Notes on an antibody Fv against a DUF1827 family protein

The target is a DUF1827 family protein from Latilactobacillus, possibly one domain of it. The site poses a mixed chemical problem: greasy side chains lie among many acidic ones, so a binder has to bury nonpolar surface and also answer negative charge. Every structure and every effect on binding below comes from computation; nothing here is measured.

Target sequence: MRLINITNSYHRLVTQQLATTKADYVSVYSLGKTTVLFTRSSKTREILLKNDKRHIQQAEIDFVLKELVDIDSTDDVEILNDGSLVEITIPTPSTTAS
Starting antibody, heavy chain then light chain: VH: EVQLLESGGGLVQPGGSLRLSCAASGFTLEGSTTMWVRQAPGKGLEWVSGILRRFGRPVYADSVKGRFTISRDNSKNTLYLQMNSLRAEDTAVYYCAYNQYDFDTGKYRDIWGQGTMVTVSS VL: DIQMTQSPSTLSASVGDRVTITCRASQSIYNLLAWYQQKPGKAPKLLIYKAKKLQSGVPSRFSGSGSGTEFTLTISSLQPDDFATYYCQQSFNLWTFGQGTKVEIK

Computed backbone of the complex, before any changes:
Amino acid sequence: MRLINITNSYHRLVTQQLATTKADYVSVYSLGKTTVLFTRSSKTREILLKNDKRHIQQAEIDFVLKELVDIDSTDDVEILNDGSLVEITIPTPSTTAS
Amino acid sequence: EVQLLESGGGLVQPGGSLRLSCAASGFTLEGSTTMWVRQAPGKGLEWVSGILRRFGRPVYADSVKGRFTISRDNSKNTLYLQMNSLRAEDTAVYYCAYNQYDFDTGKYRDIWGQGTMVTVSS
Amino acid sequence: DIQMTQSPSTLSASVGDRVTITCRASQSIYNLLAWYQQKPGKAPKLLIYKAKKLQSGVPSRFSGSGSGTEFTLTISSLQPDDFATYYCQQSFNLWTFGQGTKVEIK
């Protein structure tokens, strides 16, 4: 599996997401046919996985958590999963910025 | 005080319908995870249906899909469960539950109602 | 669906005993596991969330451990108030409860 940065194809969505969530940073990736939206704020990092044709698979969640998040270093992960949409929320490390 | 209060339980025949209500006081249901959990007499807890905080859309256990409909009226601060095509195996105490994790404080708010009894019997 | 299997189904113990209840998930649920206590005629009460975090107002004799597929609830010194049924619950993909563990007086 490989994340491919496709943020430039989603400029209007990225601009809206930055404005509505007060995020510092937004990026979009493809993971095969699954779209991954990454949103970072001063307090949290959010990852949204979406696939219109099938349920998000465990292996996709595992891969995203490993590539974008060090899951072993935090106890504060929330996952909301309804099959075709998965939202992952994790704290932003406070010590790396200051 | 914060409270969830279920109502609308009762005796109903197989194939009948019933609507449960869950009124919240002292806090707001909008924007949070809310759900129905049932417990048949002498049995364990079974999740039935919920509304996820982020997506705002209903999700259902396989055992109730197509028969039950969850909804939330934010102006009344009330969660509903419409139960259609009821079966004997739906007999249970139905609990309403509220769940929210606050990343800023690290605190978890978990609030349950007292339950309302639904009996499906001829 | 994610199945949650608790062990044991029933446990007899005396006041002061160390009690251990185990919960196994059919697939990884990371740390998204909660422990609930329920007494007859009452709603469940949250004890532990995110596998090991103690809920506000819960006595410190309760502790949780584990991640992935294997989780444990421990009561370090059983008190009279602790005789109840305990449920684990995953929240990784929808919600699933274990079948419960009844803790009875010896």
């Amino acid at each position: 599996m490989r994340l491919i940065n496709i943020t430039n194809s989603y400029h209007r969505l990225v601009t809206q997401q930055l404005a509505t969530t007060k995020a510092d940073y937004v990026s979009v990736y493809s993971l095969g046919k699954t779209t991954v939206l990454f949103t970072r704020s001063s307090k949290t990092r959010e990852i949204l996985l979406k696939n219109d044709k099938r349920h998000i698979q465990q292996a996709e969640i595992d891969f995203v958590l490993k590539e974008l998040v060090d899951i072993d270093s935090t106890d504060d992960v929330e996952i909301l999963n309804d099959g075709s949409l998965v939202e992952i929320t994790i704290p932003t490390p406070s010590t790396t910025a200051s | 005080e914060v409270q969830l209060l279920e109502s609308g339980g009762g005796l109903v025949q197989p194939g009948g319908s019933l609507r449960l209500s869950c009124a919240a006081s002292g806090f707001t249901l909008e924007g949070s995870t809310t759900m129905w959990v049932r417990q048949a007499p002498g049995k364990g807890l079974e999740w039935v249906s919920g509304i996820l905080r982020r997506f705002g859309r209903p999700v259902y256990a396989d055992s109730v899909k197509g028969r039950f409909t969850i909804s939330r009226d934010n102006s009344k601060n009330t969660l509903y469960l419409q139960m259609n095509s009821l079966r004997a195996e739906d007999t249970a105490v139905y609990y309403c539950a509220y769940n929210q994790y606050d990343f800023d404080t690290g605190k978890y708010r978990d609030i349950w109602g007292q339950g309302t009894m639904v009996t499906v019997s001829s | 669906d994610i199945q949650m299997t608790q062990s044991p189904s029933t446990l007899s113990a005396s006041v002061g005993d160390r009690v251990t209840i185990t919960c196994r998930a059919s697939q990884s649920i990371y740390n998204l596991l909660a422990w609930y206590q329920q007494k007859p005629g009452k709603a469940p009460k949250l004890l532990i969330y995110k596998a090991k975090k103690l809920q506000s107002g819960v006595p410190s004799r309760f502790s949780g451990s584990g991640s992935g597929t294997e989780f444990t609830l421990t009561i370090s010194s059983l008190q009279p108030d602790d005789f109840a049924t305990y449920y684990c619950q995953q929240s990784f993909n929808l919600w699933t409860f274990g079948q419960g563990t009844k803790v009875e007086i010896k």

Residues are numbered sequentially along each chain. In the starting model, heavy-chain R53, R54 and R57 face target acids E46, E87 and D82, while heavy-chain F55 and F103 pack on the strands. Light-chain F92 sits against target Q58, I61 and I79, and light-chain K50 and K53 pair with target E78 and D76. Each mutant below is compared with the parent sequence, meaning the best design so far.

1. The first swap is light-chain F92R, in CDR-L3. F92 packs on target Q58, I61 and I79. Should F92R be made, recognition of the target is predicted to deteriorate badly, and the parent sequence stands. The model finds no trustworthy placement for R92. A likely reason is that a charged side chain is poorly suited to a spot lined by two isoleucines.

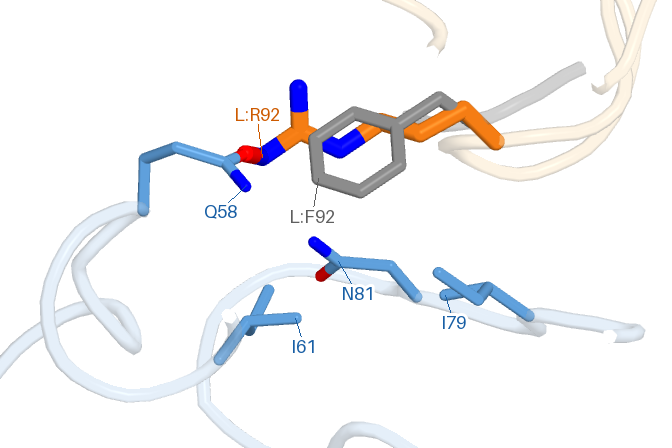
Light-chain F92R in close-up, old side chain gray and new one orange, with target Q58, I61, I79 and N81 in blue. Each close-up shows one of several predicted models, with close polar atoms joined by dashes; the text follows the consensus of the predictions, so the two can differ.

2. This mutant joins two heavy-chain swaps, R57V in CDR-H2 and Y101R in CDR-H3. R57 forms a salt bridge with target D82; Y101 hydrogen-bonds to target D76 and packs on D76 and E78. The double mutant's affinity for the target is estimated to be far lower than that of the parent sequence, which is kept. Neither new residue is placed reliably. Losing the positive charge opposite D82 may contribute, but the two swaps cannot be separated.

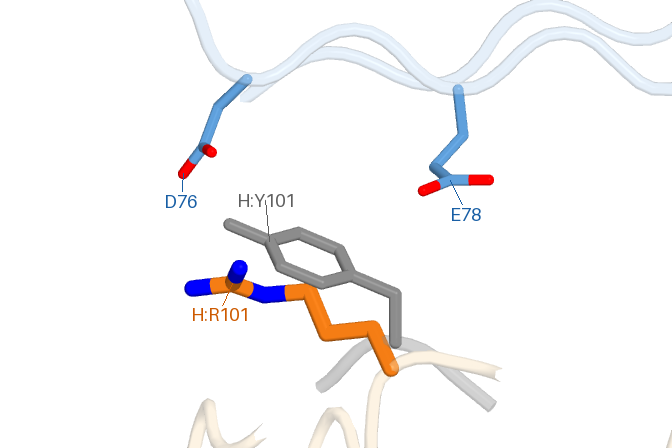
Heavy-chain Y101R, laid onto the earlier design's pose, with target D76 and E78.

3. Light-chain F92 is swapped again, this time F92L. The parent residue still packs on target Q58, I61 and I79. The F92L form is predicted to grip the target far less tightly, so the parent sequence is unchanged. L92 has no dependable modelled position. Leucine is nonpolar but smaller and not aromatic, which suggests that greasiness alone does not satisfy this spot.

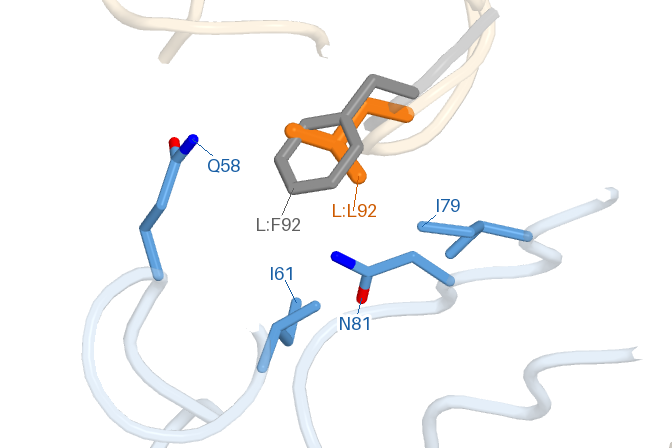
Light-chain F92L beside target Q58, I61, I79 and N81.

4. The swap is heavy-chain L29F, in CDR-H1. L29 has no lasting contact with the target. Should L29F be made, recognition of the target is expected to continue essentially unaltered, and the parent sequence stays. F29 makes no lasting contact either, so the extra bulk probably has little to act on.

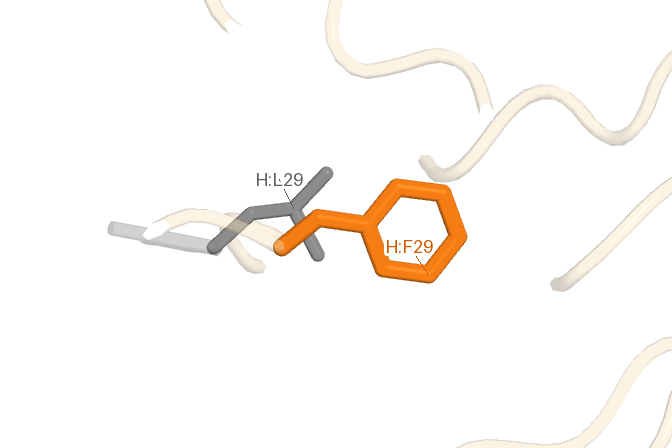
Heavy-chain L29F, with no target residue close enough to be drawn.

5. Next comes heavy-chain F103Y, in CDR-H3. F103 packs on target T44, D76, E78, T89, I90 and P91. The F103Y variant's affinity for the target is estimated to be far lower than that of the parent sequence, which remains in place. Y103 cannot be positioned with confidence. The only addition is a hydroxyl, so its polarity or its size probably fits badly in this crowded contact.

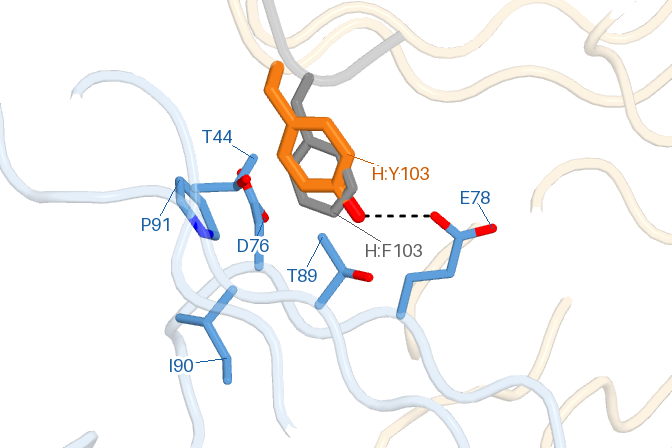
Heavy-chain F103Y with target T44, D76, E78, T89, I90 and P91.

6. The swap is heavy-chain R53L, in CDR-H2. R53 packs on target L80 and forms a salt bridge with target E87. The R53L form is predicted to grip the target about as tightly, and the parent sequence is retained. L53 packs on both L80 and E87. Heavy-chain R54 and F55 lose packing on E87, and F55 also loses L85, while light-chain L94 gains a backbone hydrogen bond with N81. Nonpolar contact with L80 may offset the lost charge pairing.

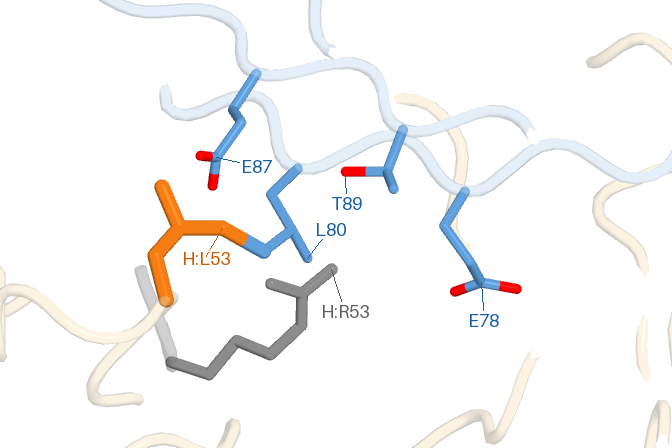
Heavy-chain R53L near target E78, L80, E87 and T89.

7. Two swaps come together: heavy-chain T33I in CDR-H1 and light-chain L32F in CDR-L1. T33 makes only slight contact with target L80, and L32 packs on target I79. Should both be made, recognition of the target is predicted to improve greatly, so both enter the parent sequence. I33 now packs on L80, and F32 reaches T74, V77 and I79. Light-chain S28 and K50 gain hydrogen bonds, to Q58 and to the backbone of T74, although heavy-chain R54 loses E87. More buried nonpolar surface is the likely reason, with the credit shared between the swaps.

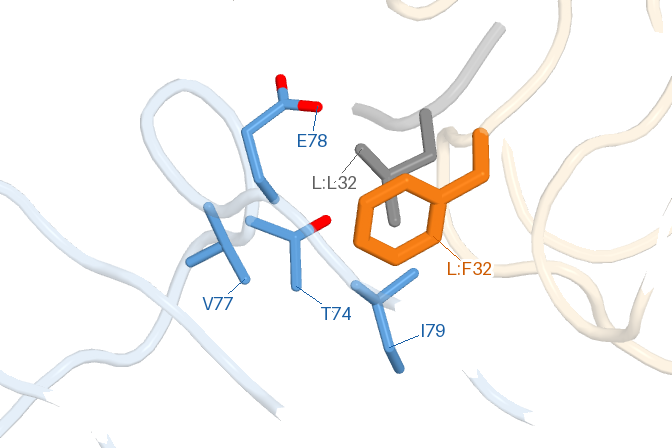
Light-chain L32F with target T74, V77, E78 and I79.

8. This mutant pairs light-chain Y30H, in CDR-L1, with light-chain K50I, in CDR-L2. Y30 hydrogen-bonds to target D62 and to the backbone of Q58, and packs on Q58, D62 and T74. K50 forms a salt bridge with target E78 and hydrogen-bonds to the backbone of T74, D75 and V77. The double mutant's affinity is estimated to be far lower than that of the parent sequence, which is kept. Neither new residue has a reliable pose. Isoleucine cannot replace lysine's charge, which may matter here, but the swaps are not isolated.

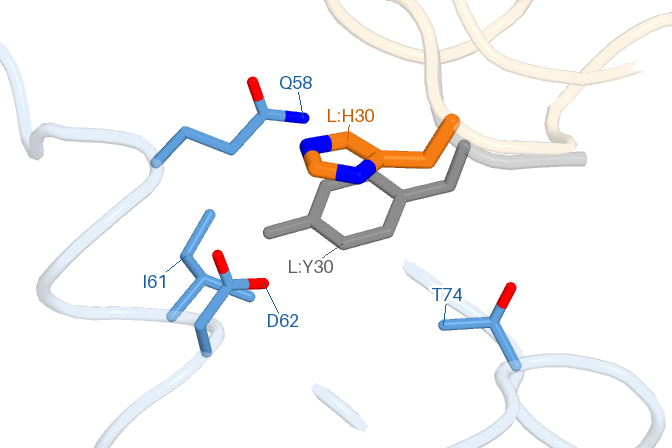
Light-chain Y30H, laid onto the earlier design's pose, with target Q58, I61, D62 and T74.

9. Two light-chain swaps are made, K53L in CDR-L2 and N93Y in CDR-L3. K53 forms a salt bridge with target D76 and hydrogen-bonds to the backbone of D75; N93 packs on target N81. The double mutant is predicted to grip the target about as tightly, and the parent sequence is unchanged. L53 has no lasting contact, whereas Y93 packs on H55, N81, D82 and G83. Light-chain K52 also picks up a salt bridge with D75, and heavy-chain R54 one with E87. These gains plausibly balance the losses.

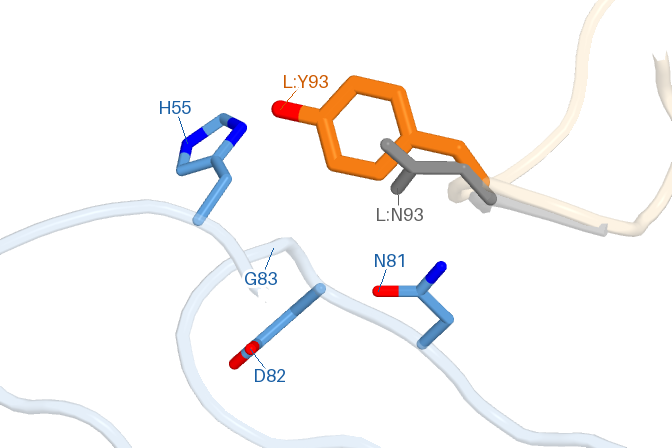
Light-chain N93Y with target H55, N81, D82 and G83.

10. Heavy-chain F103Y returns, now alongside light-chain F92L. F103 packs on target T44, E78, T89, I90 and P91; F92 packs on target I61 and I79, and its backbone hydrogen-bonds to N81. Should both swaps be made, recognition of the target is predicted to deteriorate severely, and the parent sequence stays. Neither residue is modelled with confidence. Each swap also fails alone in the earlier parent, so the loss of two well-fitted phenylalanines is a reasonable inference.

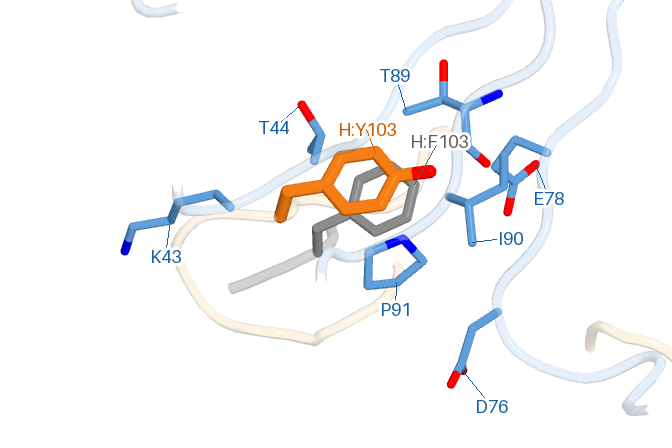
Heavy-chain F103Y with target K43, T44, D76, E78, T89, I90 and P91.

11. The swap is light-chain N31F, in CDR-L1. N31 hydrogen-bonds to target T74 and D75 and packs on T74. The N31F variant's affinity for the target is estimated to be higher than that of the parent sequence, a plain gain, so F31 is carried forward. F31 packs on I71, D75 and V77. Nearby, light-chain Q27 replaces S28 as the hydrogen-bonding partner of Q58. Nonpolar contact with I71 and V77 probably outweighs the lost polar contacts.

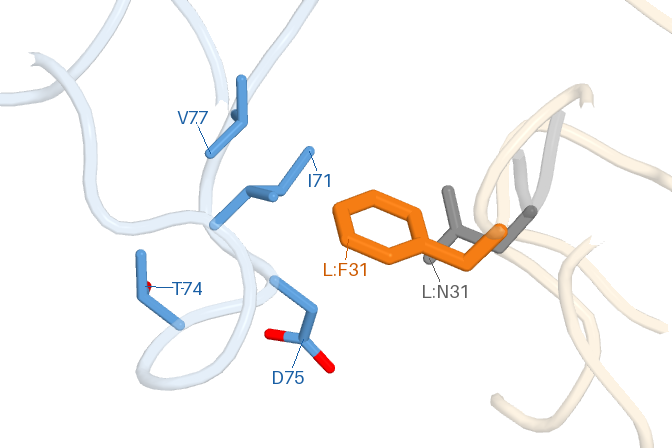
Light-chain N31F with target I71, T74, D75 and V77.

12. Light-chain F31Y is combined with light-chain K53Y. F31 packs on target I71, D75 and V77; K53 packs on target D75 and forms a salt bridge with it. The double mutant is predicted to grip the target far less tightly, and the parent sequence is retained. Neither tyrosine settles into a dependable pose. The lost charge pairing with D75 may contribute, but the two effects cannot be told apart.

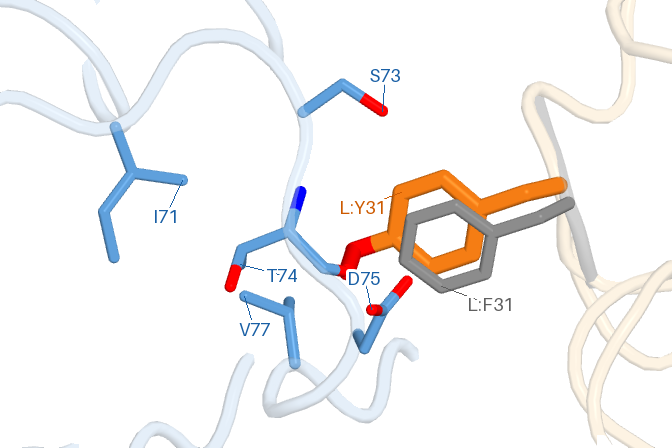
Light-chain F31Y with target I71, S73, T74, D75 and V77.

13. The swap is light-chain Y30F. Y30 hydrogen-bonds to target D62 and packs on L65, K66 and I71. Should Y30F be made, recognition of the target is predicted to deteriorate strongly, so the parent sequence stands. F30 has no reliable placement. Phenylalanine keeps the ring but lacks the hydroxyl, so the hydrogen bond to D62 is probably important.

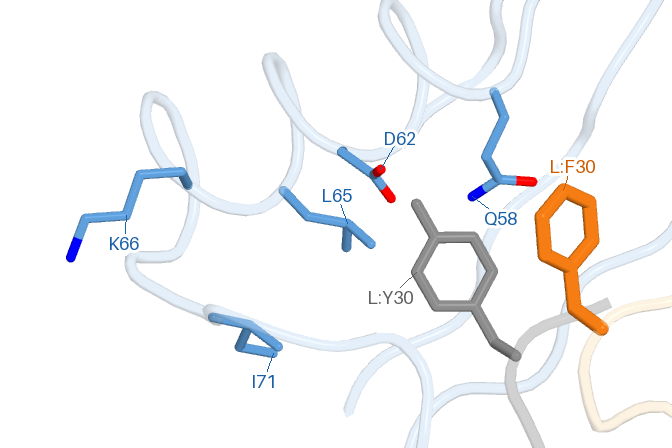
Light-chain Y30F with target Q58, D62, L65, K66 and I71.

14. Light-chain F31 is swapped to methionine, F31M. F31 packs on target I71, D75 and V77. The F31M variant's affinity is estimated to be close to that of the parent sequence, which is kept. M31 still packs on I71 and D75, though not on V77. This suggests that a sizeable nonpolar side chain is enough here, aromatic or not.

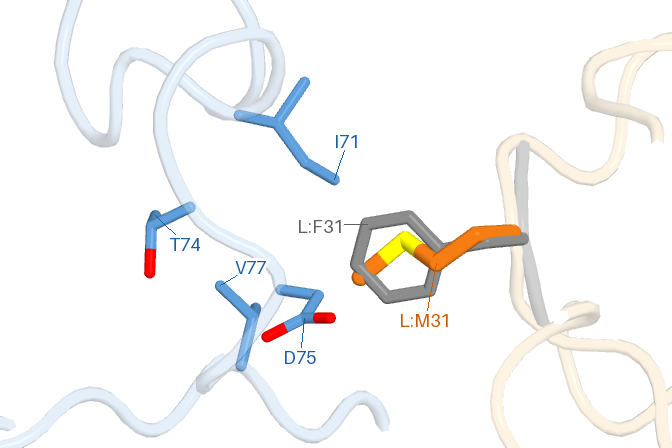
Light-chain F31M with target I71, T74, D75 and V77.

15. Two neighbouring light-chain swaps are made, F92Y and N93L. F92 packs on target Q58, I61 and I79, with a backbone hydrogen bond to N81; N93 packs on N81. The double mutant is predicted to grip the target far less tightly, and the parent sequence is unchanged. Y92 keeps only a hydrogen bond to Q58, while L93 packs on N81 and D82. Heavy-chain R53 loses its salt bridge with E87. The lost nonpolar packing at position 92 is a likely factor, though the swaps are not separated.

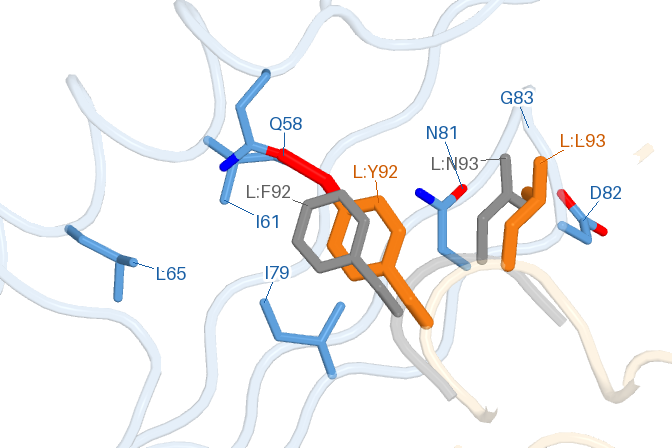
Light-chain F92Y and N93L with target Q58, I61, L65, I79, N81, D82 and G83.

16. The swap is light-chain F92I, alone. F92 has the same contacts as in the previous mutant's parent. Should F92I be made, recognition of the target is predicted to deteriorate sharply, and the parent sequence stays. I92 only grazes I79 and N81, and light-chain F32 loses its packing on E78. Isoleucine is probably too small to fill the place of the ring.

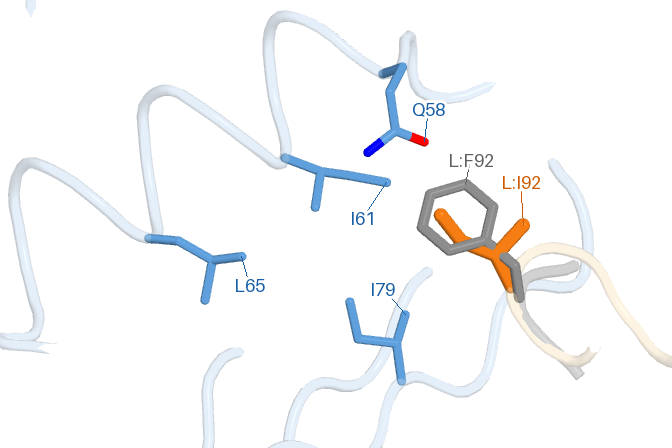
Light-chain F92I with target Q58, I61, L65 and I79.

17. Light-chain F92L is now paired with N93Y. F92 packs on target Q58, I61 and I79 and hydrogen-bonds through its backbone to N81, on which N93 packs. The double mutant's affinity is estimated to be far lower than that of the parent sequence, which is retained. L92 keeps only I79, while Y93 packs on N81, D82 and G83. The added contacts at position 93 apparently do not make up for the smaller side chain at 92.

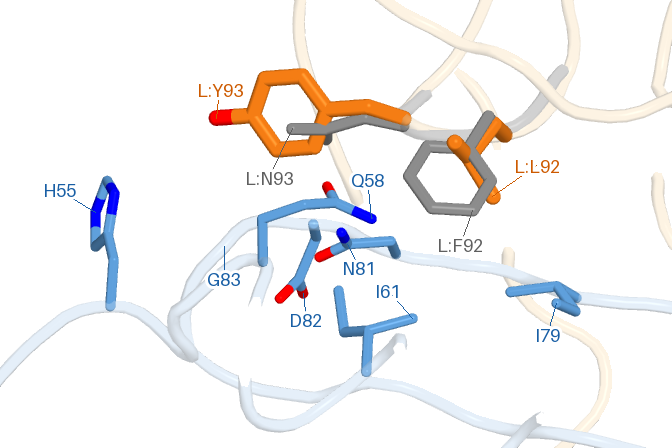
Light-chain F92L and N93Y with target H55, Q58, I61, I79, N81, D82 and G83.

18. Heavy-chain R54K is combined with light-chain K53S. R54 has no lasting target contact in this parent; K53 packs on target D75 and forms a salt bridge with it. The double mutant is predicted to grip the target far less tightly, so the parent sequence is kept. K54 gains salt bridges with E46 and E87, but S53 hardly meets D75, and heavy-chain Y108 loses its hydrogen bond to E78. The contacts do not fully explain so large a drop.

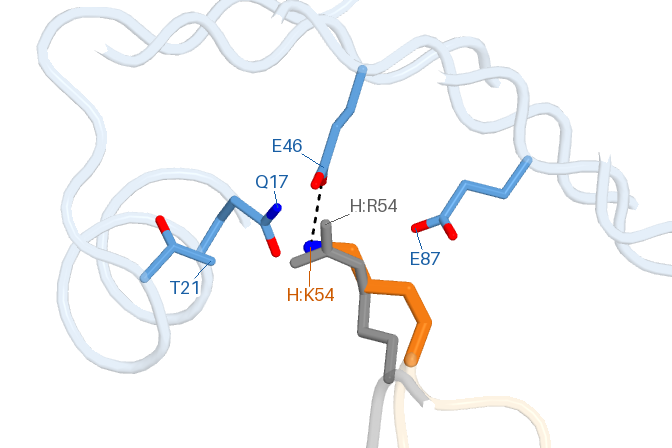
Heavy-chain R54K with target Q17, T21, E46 and E87.

The best design overall is the N31F mutant, which also carries heavy-chain T33I and light-chain L32F. It is predicted to bind far better than the starting antibody.

Final antibody, heavy chain then light chain: VH: EVQLLESGGGLVQPGGSLRLSCAASGFTLEGSITMWVRQAPGKGLEWVSGILRRFGRPVYADSVKGRFTISRDNSKNTLYLQMNSLRAEDTAVYYCAYNQYDFDTGKYRDIWGQGTMVTVSS VL: DIQMTQSPSTLSASVGDRVTITCRASQSIYFFLAWYQQKPGKAPKLLIYKAKKLQSGVPSRFSGSGSGTEFTLTISSLQPDDFATYYCQQSFNLWTFGQGTKVEIK

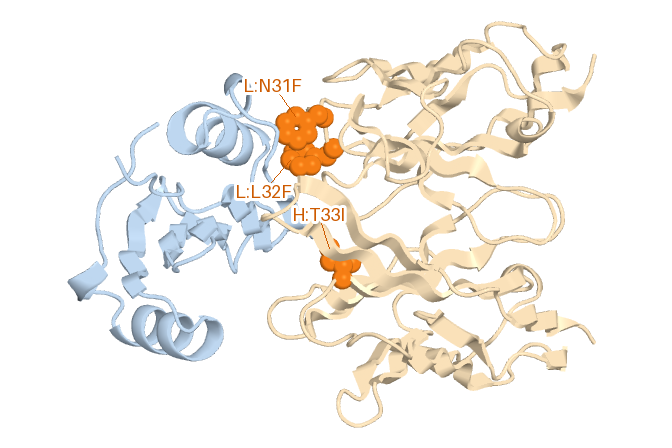
The whole final complex, target pale blue and binder pale orange, with the side chains that differ from the start as orange spheres.

What this target wants, as far as the predictions favor anything, is nonpolar bulk in a few exact places, framed by polar and positive groups. Light-chain 92 is the strictest position: phenylalanine is favored against target Q58, I61 and I79, and arginine, leucine and isoleucine each fail alone. Tyrosine there fails too, though only tested beside N93L. Heavy-chain 103 also favors phenylalanine, and even an added hydroxyl is costly.

Light-chain 30 should stay tyrosine, whose hydroxyl can serve target D62. Light-chain 31 favors a large nonpolar side chain, phenylalanine or methionine, over asparagine; tyrosine remains unclear because it was tried only with K53Y. Isoleucine at heavy-chain 33 and phenylalanine at light-chain 32 are favored as a pair.

Positive charge suits the acidic rim. Heavy-chain R57 facing D82 and light-chain K50 facing E78 are best kept, although each was changed only in company. Charge is not needed everywhere: leucine is tolerated at heavy-chain 53. Light-chain 53 is unsettled, since its loss is tolerated in one pairing and accompanies large drops in two others. Above all, the predictions advise against trimming or adding polarity to the two key phenylalanines, F92 and F103, in the hope that new contacts nearby will compensate.